Interviewer: The target is large ribosomal subunit protein uL22: MEAQAVLKQIGVPTTKVRQLIDLIRGKPVDEALTILRFSPRPVAKLVEKTLRSAISNGINQDEENPVDADDLYVIRVFADEGRDLKRIRPRARGSADRIRKRHCNLTVVVSDEVN

The starting antibody Fv is: VH: EVQLVQSGAEVKKPGESLKISCKGSGYNFTSSLIGWVRQMPGKGLEWMGDILMRSSLIYYSEKFKVQVTISADKSISTAYLQWSSLKASDTAMYYCARISVLSGIPAAYWGQGTLVTVSS VL: DIVMTQTPLSLSVTPGQPASISCRSSQSDYSEAFGNSLHWYLQKPGQSPQLLIYEVSNRFEGVPDRFSGSGSGTDFTLKISRVEAEDVGVYYCMQTLQYPYTFGQGTKVEIK

The predicted pose of the binder on its target:
């Protein structure tokens, strides 16, 4: 079985999120949660929440044959570019500052079957 | 019932080695983080480090990283805290605590504590 | 490291009266998740710490409903609506936002 969770418009550059999620790809969910728990990066808490949502979705998916969370792995995890906020601060005499606030969308997929 | 049972009190001299234990029962120990907490006499609580029992991933607070070694033997559901050379400043109460990684609830179950006294 | 500052450090309470303990984080208001990473413990005399409140406001199993937690950002509060003799001990807040996890200095609660 597969289950996922998505967290949209995280106010962190995609490259920073990708560095973190590379550490959890393919890991058992307890190991992935541990890696995130001990990360010094504040965004790790958002990744952890998303992973916990994916786990909960997987556990609740089939009440007749509930999956044990101990059997789940992070089979896919990725971050896509979200909508950027762009700010331009015009200045007198032709100066302009461009400020780009990057956002990303995070997807975490868990499964009891490893491909 | 979840239980953590720690090894007994220790009286040691500076320079001696020591290994104290925390044995768990009443739960699936493999998906547990076991954390170690120091309480110096008359002082508050300090988080020292953690070990994930499944894979022996170990994390230390920077303050304690060179002072102690955390290890585990999952075949007997036991985590360890170890000093190679004790100092008088290591005199404290040491607790182990269990965190269910999957639940996300912080350290909910604690051992009874191990008093370590280091004096010349 | 994130410093957690508790006030007051000592509190004497008449039985049946309310008590309130504050916990302030040295971390700035950047962390939206911090409100979910603040917990409260009680250490009764001669005992191990016990979890009271996790993630700001959730009572742990078996904790009486006279205990409640609140707060957001960097400021958090534990309230005891009616202090009983069994509530004596040292109360600690703890953050799990950023490793190493850190406790406040503790608030000793005594009965007058």
């Amino acid at each position: 079985m597969e289950a996922q969770a998505v967290l949209k418009q995280i106010g962190v550059p995609t490259t920073k999120v990708r560095q973190l999620i590379d550490l959890i790809r393919g890991k058992p969910v307890d190991e992935a949660l541990t890696i995130l728990r001990f990360s010094p990066r504040p965004v790790a808490k958002l990744v952890e929440k998303t992973l916990r949502s994916a786990i909960s979705n997987g556990i609740n998916q089939d009440e007749e044959n509930p999956v044990d969370a101990d059997d789940l792995y992070v089979i896919r995890v990725f971050a896509d570019e979200g909508r950027d906020l762009k700010r331009i601060r015009p200045r007198a005499r032709g100066s302009a500052d461009r400020i780009r606030k990057r956002h990303c969308n995070l997807t975490v997929v868990v499964s009891d079957e490893v491909n | 019932e979840v239980q953590l049972v720690q090894s007994g009190a220790e009286v040691k001299k500076p320079g001696e080695s020591l290994k104290i234990s925390c044995k768990g029962s009443g739960y699936n120990f493999t998906s547990s983080l076991i954390g170690w907490v120091r309480q110096m006499p008359g002082k508050g609580l300090e988080w020292m480090g953690d070990i994930l029992m499944r894979s022996s991933l170990i994390y230390y607070s920077e303050k304690f990283k060179v002072q102690v070694t955390i290890s585990a033997d999952k075949s007997i559901s036991t985590a360890y805290l170890q000093w190679s050379s004790l100092k008088a400043s290591d005199t404290a109460m040491y607790y182990c605590a269990r965190i269910s990684v999957l639940s996300g609830i912080p350290a909910a179950y604690w051992g009874q504590g191990t008093l370590v006294t280091v004096s010349s | 490291d994130i410093v957690m500052t508790q006030t007051p450090l000592s509190l004497s309470v008449t039985p049946g009266q309310p008590a309130s303990i504050s916990c302030r984080s040295s971390q700035s208001d950047y962390s939206e998740a911090f409100g979910n990473s603040l917990h409260w413990y009680l250490q009764k005399p001669g005992q191990s710490p016990q979890l009271l409140i996790y993630e700001v406001s959730n009572r742990f199993e078996g904790v009486p409903d006279r205990f409640s937690g609140s707060g957001s950002g960097t400021d958090f509060t534990l309230k005891i609506s009616r202090v009983e003799a069994e509530d004596v001990g040292v109360y600690y807040c703890m953050q799990t936002l950023q490793y190493p996890y850190t406790f406040g200095q503790g608030t000793k609660v005594e009965i007058k």

Where do they meet?

Designer: On a mostly helical surface, with acidic D30 and E31, an exposed F38, and basic R37, K45 and R52. Binder residues carry HC or LC for heavy or light chain, numbered sequentially along each; unprefixed residues are the target's. All structures and outcomes here are computed predictions, not measurements.

Interviewer: Does the variant with HC Y59V and LC Q98S outperform the start at binding?

Designer: Yes, it is predicted to, and it becomes the baseline. LC S98 hydrogen-bonds to the backbone of P40, which glutamine only grazed. HC V59 keeps F38 but loses T34. The serine may allow a closer fit, though neither replacement is tested alone.

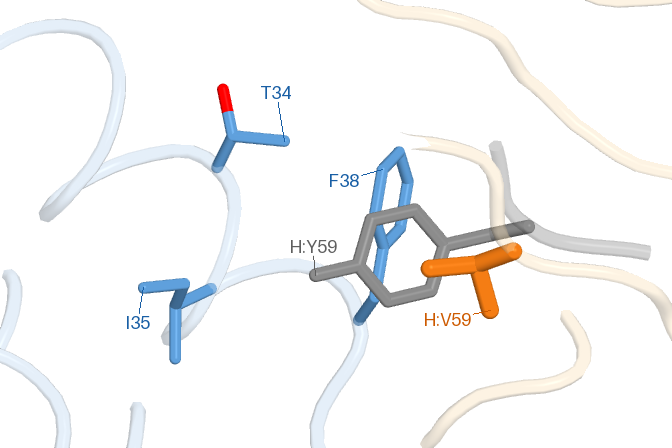
HC Y59V beside target T34, I35 and F38, with the old side chain gray, the new one orange and target residues blue. The close-ups each come from a single predicted structure, whose polar contacts are dashed; some don't hold up in repeat predictions, and the text doesn't count them.

Interviewer: Is this binder improved by HC D50R and HC L102Q?

Designer: It appears not; predicted binding worsens sharply. In the baseline, HC D50 rests against F38 and HC L102 against A69. The variant cannot be placed reliably, so contacts can't show whether the charge reversal or the polar glutamine is responsible.

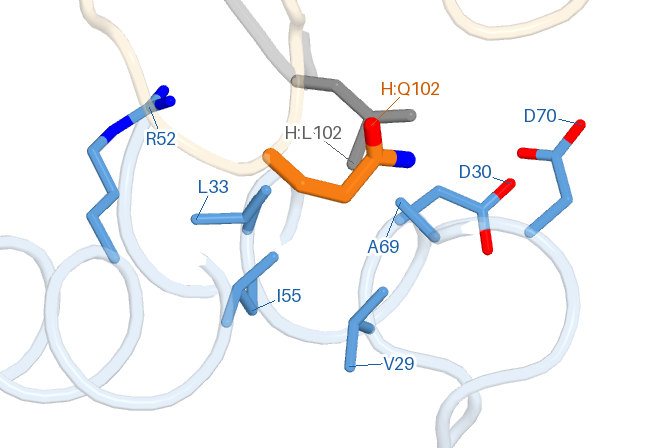
HC L102Q near target R52, A69 and D70.

Interviewer: With HC T30A, HC M53P, HC V59Y and LC D29L, does it hold on more tightly?

Designer: Seemingly yes, by the prediction, and all four carry forward. The restored HC Y59 spans T34 and F38 again, while LC A33 gains K45 and K49. HC A30 only brushes the target, and HC P53 and LC L29 make no lasting contact, so any contribution from them may come through loop shape.

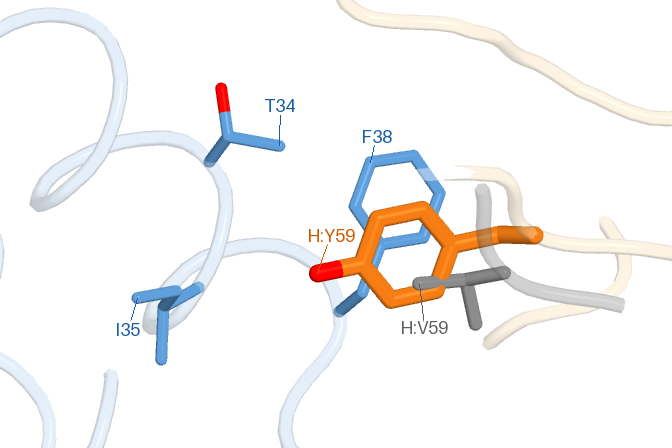
HC V59Y with target T34, I35 and F38.

Interviewer: Should I expect HC V101W and HC S103W to boost binding?

Designer: No, expect a steep decline. HC V101 fits against D30 and L33; tryptophan there extends to T34 and R37, while HC W103 hardly reaches the target. HC N28 loses its hydrogen bond to D70 and HC D50 leaves F38, suggesting that the bulk displaces other contacts.

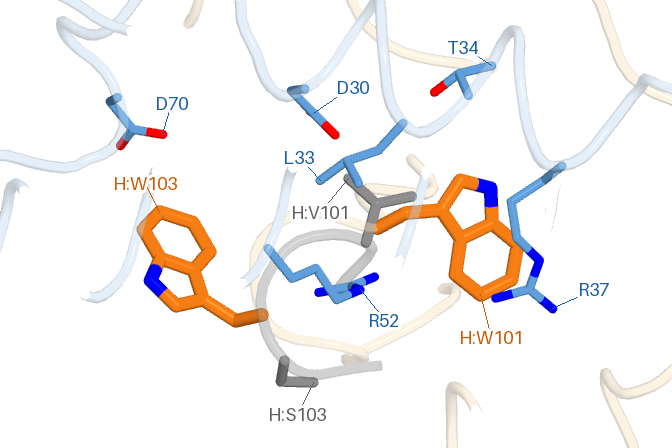
HC V101W and HC S103W among target D30, L33, R37 and R52.

Interviewer: Does the variant with HC V101F and LC Y101W outperform the baseline?

Designer: No, it is predicted to underperform badly. HC F101 also reaches T34 and R37, and the binder shifts, again losing those D70 and F38 contacts. LC W101 gives up tyrosine's light touch on R37 and F38. Either larger ring could be responsible.

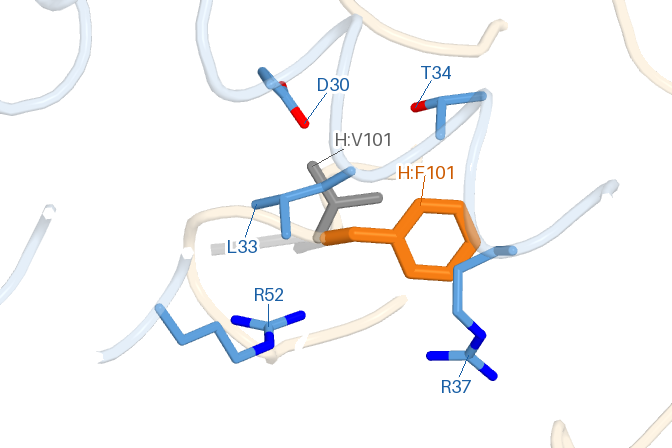
HC V101F beside target D30, L33, T34 and R37.

Interviewer: Is the binder improved by HC L57N and LC A33V?

Designer: It appears not; predicted binding hardly changes. HC N57 trades leucine's packing on T34 for glancing contacts. LC V33 keeps K49 and exchanges K45 and L46 for E48. Both positions seem to allow some variation.

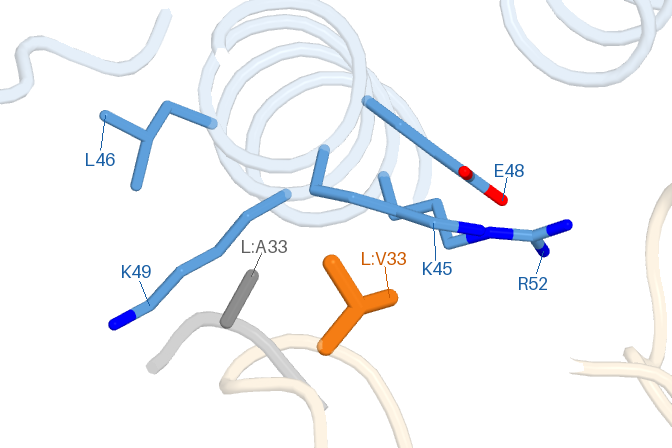
LC A33V facing target K45, L46, E48 and K49.

Interviewer: Do HC I99T and HC V101Q give a tighter hold?

Designer: Seemingly not; the modelled grip stays similar. HC Q101 keeps L33 and the backbone hydrogen bond to R52, and adds a bond to T34. A flexible side chain may fit here more easily than a ring. HC T99 loses only a faint contact with R37.

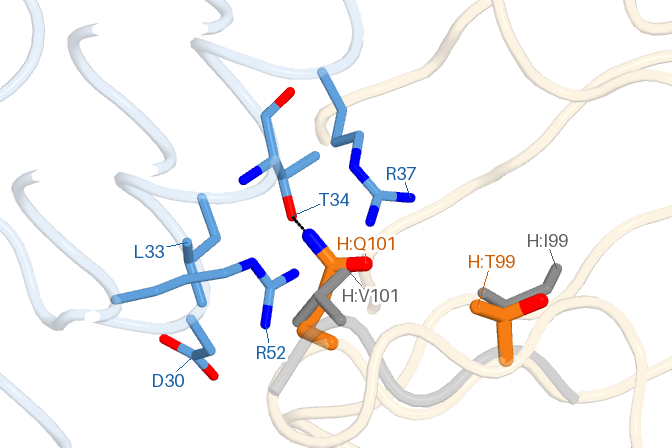
HC V101Q and HC I99T near target L33, T34, R37 and R52.

Interviewer: Should I expect a boost from HC I58T, HC V101I, HC G104Y and LC A33G?

Designer: No, expect no real change. HC I101 retains valine's contacts and adds R37, HC Y104 lies against R52, and HC T58 skims F38. LC G33, lacking alanine's methyl group, loses its packing on K45, L46 and K49. Gains and losses may cancel.

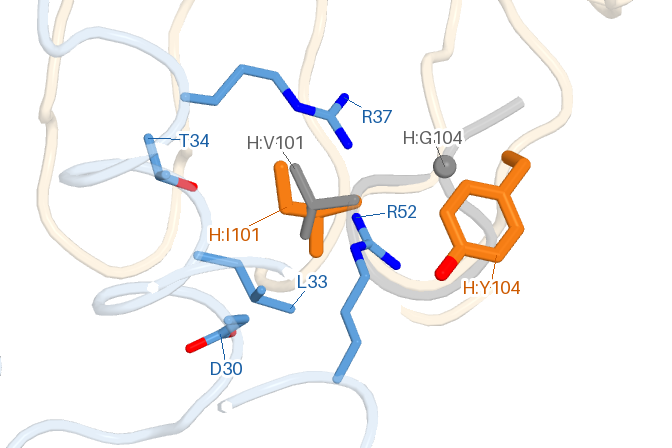
HC V101I and HC G104Y with target D30, L33, R37 and R52.

Interviewer: Does the variant with HC L33F and LC Y99F outperform the baseline?

Designer: No, it falls far behind in the prediction. Both original residues sit against F38. An added ring might crowd that spot, or the tyrosine hydroxyl might matter, but there is no dependable bound structure to decide from.

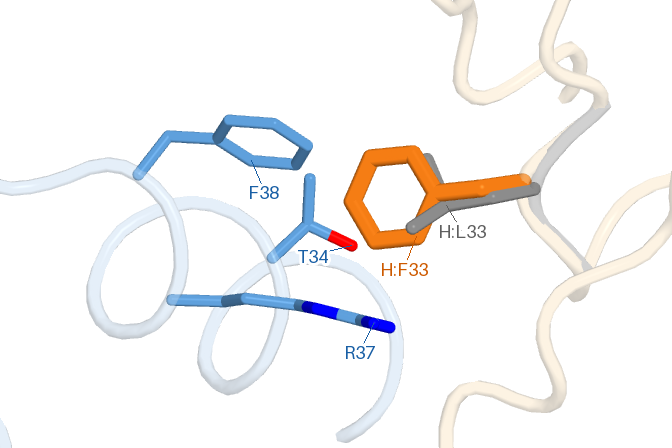
HC L33F laid onto the baseline's pose, beside target T34, R37 and F38.

Interviewer: Is the binder improved by HC L102H and HC G104R?

Designer: It appears so; predicted binding improves, making this the new baseline. HC H102 keeps leucine's A69 contact and backbone bond to R52, and its polar ring adds a hydrogen bond to D70. Where glycine only grazed R52, HC R104 lies against it and forms a salt bridge with E48. Pairing with these two acids plausibly outweighs the repulsion between the arginines.

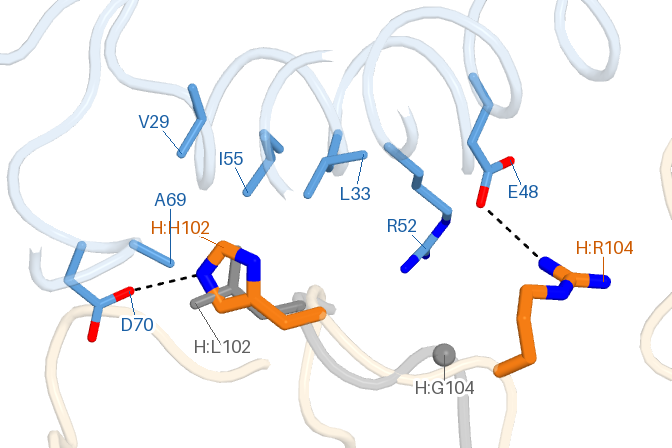
HC L102H and HC G104R among target E48, R52, A69 and D70.

Interviewer: With HC I58V, HC S103Y, HC R104Y and LC Y101W, does it hold on more tightly?

Designer: Seemingly not; the computed grip loosens. Neutral HC Y104 cannot keep the E48 salt bridge, and LC W101 loses tyrosine's hydrogen bond to R37. HC V58 and HC Y103 remain marginal, so the lost polar contacts are the likelier cause.

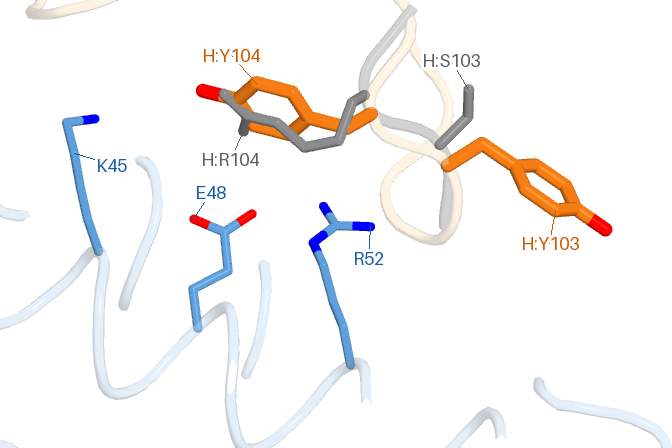
HC R104Y and HC S103Y near target K45, E48 and R52.

Interviewer: Should I expect HC S31K, HC I58W, HC Y59K and LC L97W to boost binding?

Designer: No, expect about the same. HC K31 swaps serine's hydrogen bond to D30 for one to the D70 backbone, while HC N28 and HC R54 lose their bonds to D70. HC K59 still meets F38, HC W58 stays peripheral, and LC W97 adds packing on K45. This step looks like an even trade.

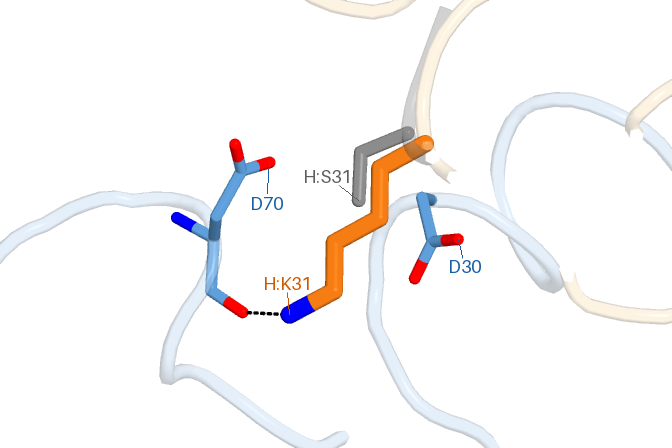
HC S31K beside target D30 and D70.

Interviewer: Does the variant with HC S100D and HC S103T outperform the baseline?

Designer: No, they are predicted to perform alike. HC S100 only brushes R37, and aspartate forms no salt bridge with it. HC T103, like the serine, sits at the fringe of R37 and R52.

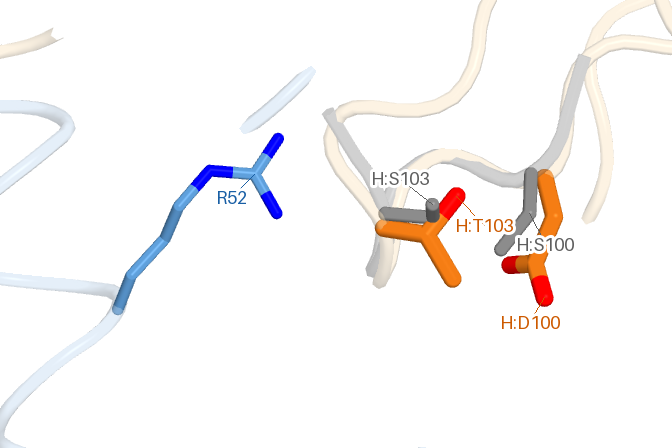
HC S103T and HC S100D with target R52.

Interviewer: Is the binder improved by HC L52Y, HC H102L, LC A33G and LC F34I?

Designer: It appears not; modelled binding worsens. HC Y52 adds hydrogen bonds to D30 and the E31 backbone, but HC L102 cannot make histidine's bond to D70. LC G33 and LC I34 largely let go of the helix running from K45 to R52. Those losses probably outweigh the gain.

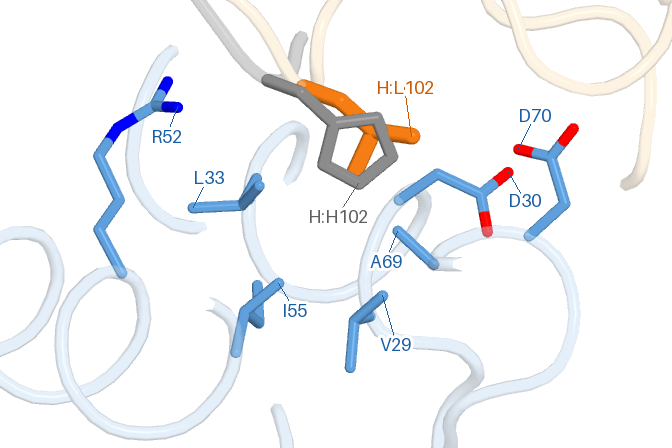
HC H102L near target R52, A69 and D70.

Interviewer: Do HC V101Y and LC S31Q tighten its hold?

Designer: Seemingly not; the predicted grip slackens. HC Y101 reaches beyond valine to bond with A69 and D70, while HC H102 loses both, as though the neighbors compete for one site. LC Q31 makes firmer contact with K45, apparently without compensating.

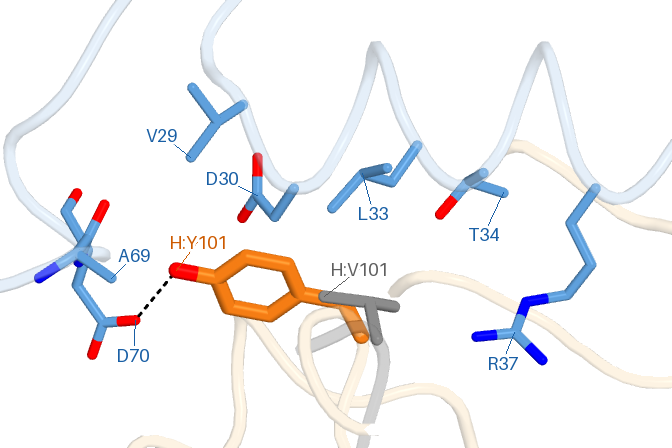
HC V101Y among target V29, D30, L33, A69 and D70.

Interviewer: Should I expect a boost from HC L52F and LC L97Y?

Designer: No, expect no change. HC F52 covers D30, E31 and T34 just as leucine does. LC Y97 keeps the backbone bond to K45 and adds packing there, while other contacts come and go. The rings seem to offer no net advantage.

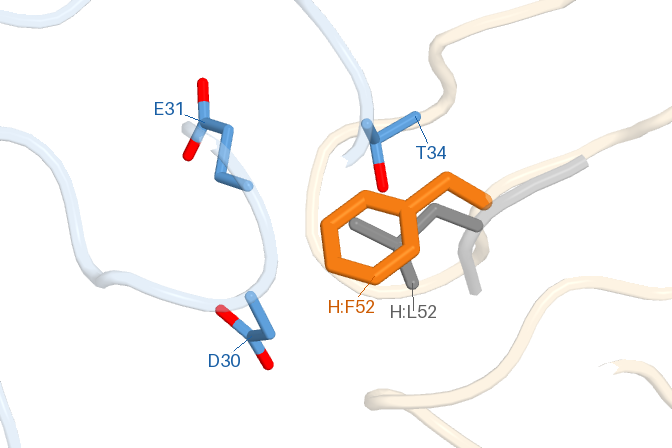
HC L52F facing target D30, E31 and T34.

Interviewer: Does the variant with HC R54S, HC S55P, LC Y99R and LC Y101R outperform the baseline?

Designer: No, it is predicted to underperform severely. No reliable bound arrangement emerges, so the reasons are inferred. Serine cannot make HC R54's salt bridge with D30, proline may distort the loop beside E31, and two arginines replace tyrosines next to positively charged R37.

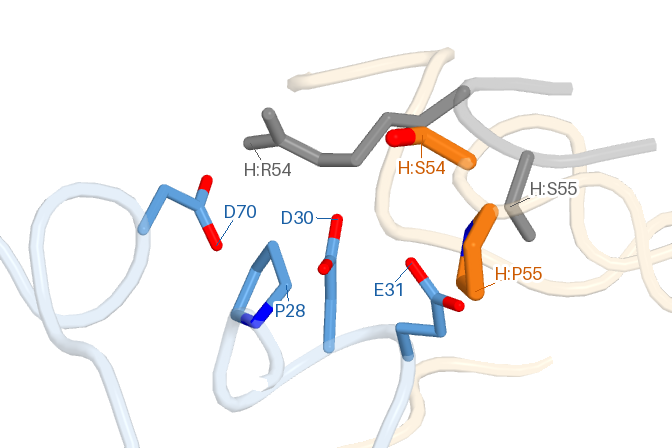
HC R54S and HC S55P laid onto the baseline's pose, near target P28, D30, E31 and D70.

Interviewer: Which design ranks highest overall?

Designer: The baseline from the HC L102H and HC G104R step, predicted to bind far better than the start. It also carries HC T30A, HC M53P, LC D29L and LC Q98S, with HC Y59 restored.

Its sequence is: VH: EVQLVQSGAEVKKPGESLKISCKGSGYNFASSLIGWVRQMPGKGLEWMGDILPRSSLIYYSEKFKVQVTISADKSISTAYLQWSSLKASDTAMYYCARISVHSRIPAAYWGQGTLVTVSS VL: DIVMTQTPLSLSVTPGQPASISCRSSQSLYSEAFGNSLHWYLQKPGQSPQLLIYEVSNRFEGVPDRFSGSGSGTDFTLKISRVEAEDVGVYYCMQTLSYPYTFGQGTKVEIK

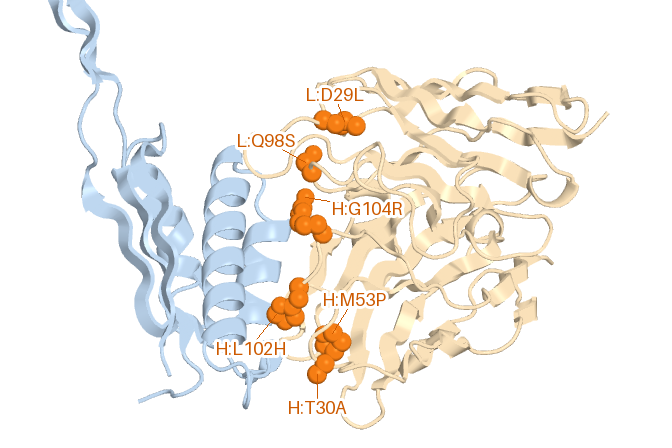
The whole final complex, with the target pale blue, the binder pale orange and side chains that differ from the start as orange spheres.

Interviewer: What does this target want from a binder?

Designer: The predictions favor charged or hydrogen-bonding partners for its acids: HC R54 and HC S31 at D30, HC H102 and HC N28 at D70, and HC R104 at E48. They also favor nonpolar and aromatic cover along the helices. HC L52 lies over D30, E31 and T34, HC L33, HC Y59 and LC Y99 surround R37 and F38, and LC A33 and LC F34 rest along K45 and K49. LC Y101 supplies a hydrogen bond to R37.

At HC position 101, they favor a modest or flexible side chain: valine, isoleucine or glutamine. Every variant with an aromatic ring there ranks lower, even when it gains contacts. They also argue against tryptophan at LC position 101, and against new arginines beside R37 and F38. Since every step combines replacements, these preferences are patterns across variants, with no single residue's effect isolated.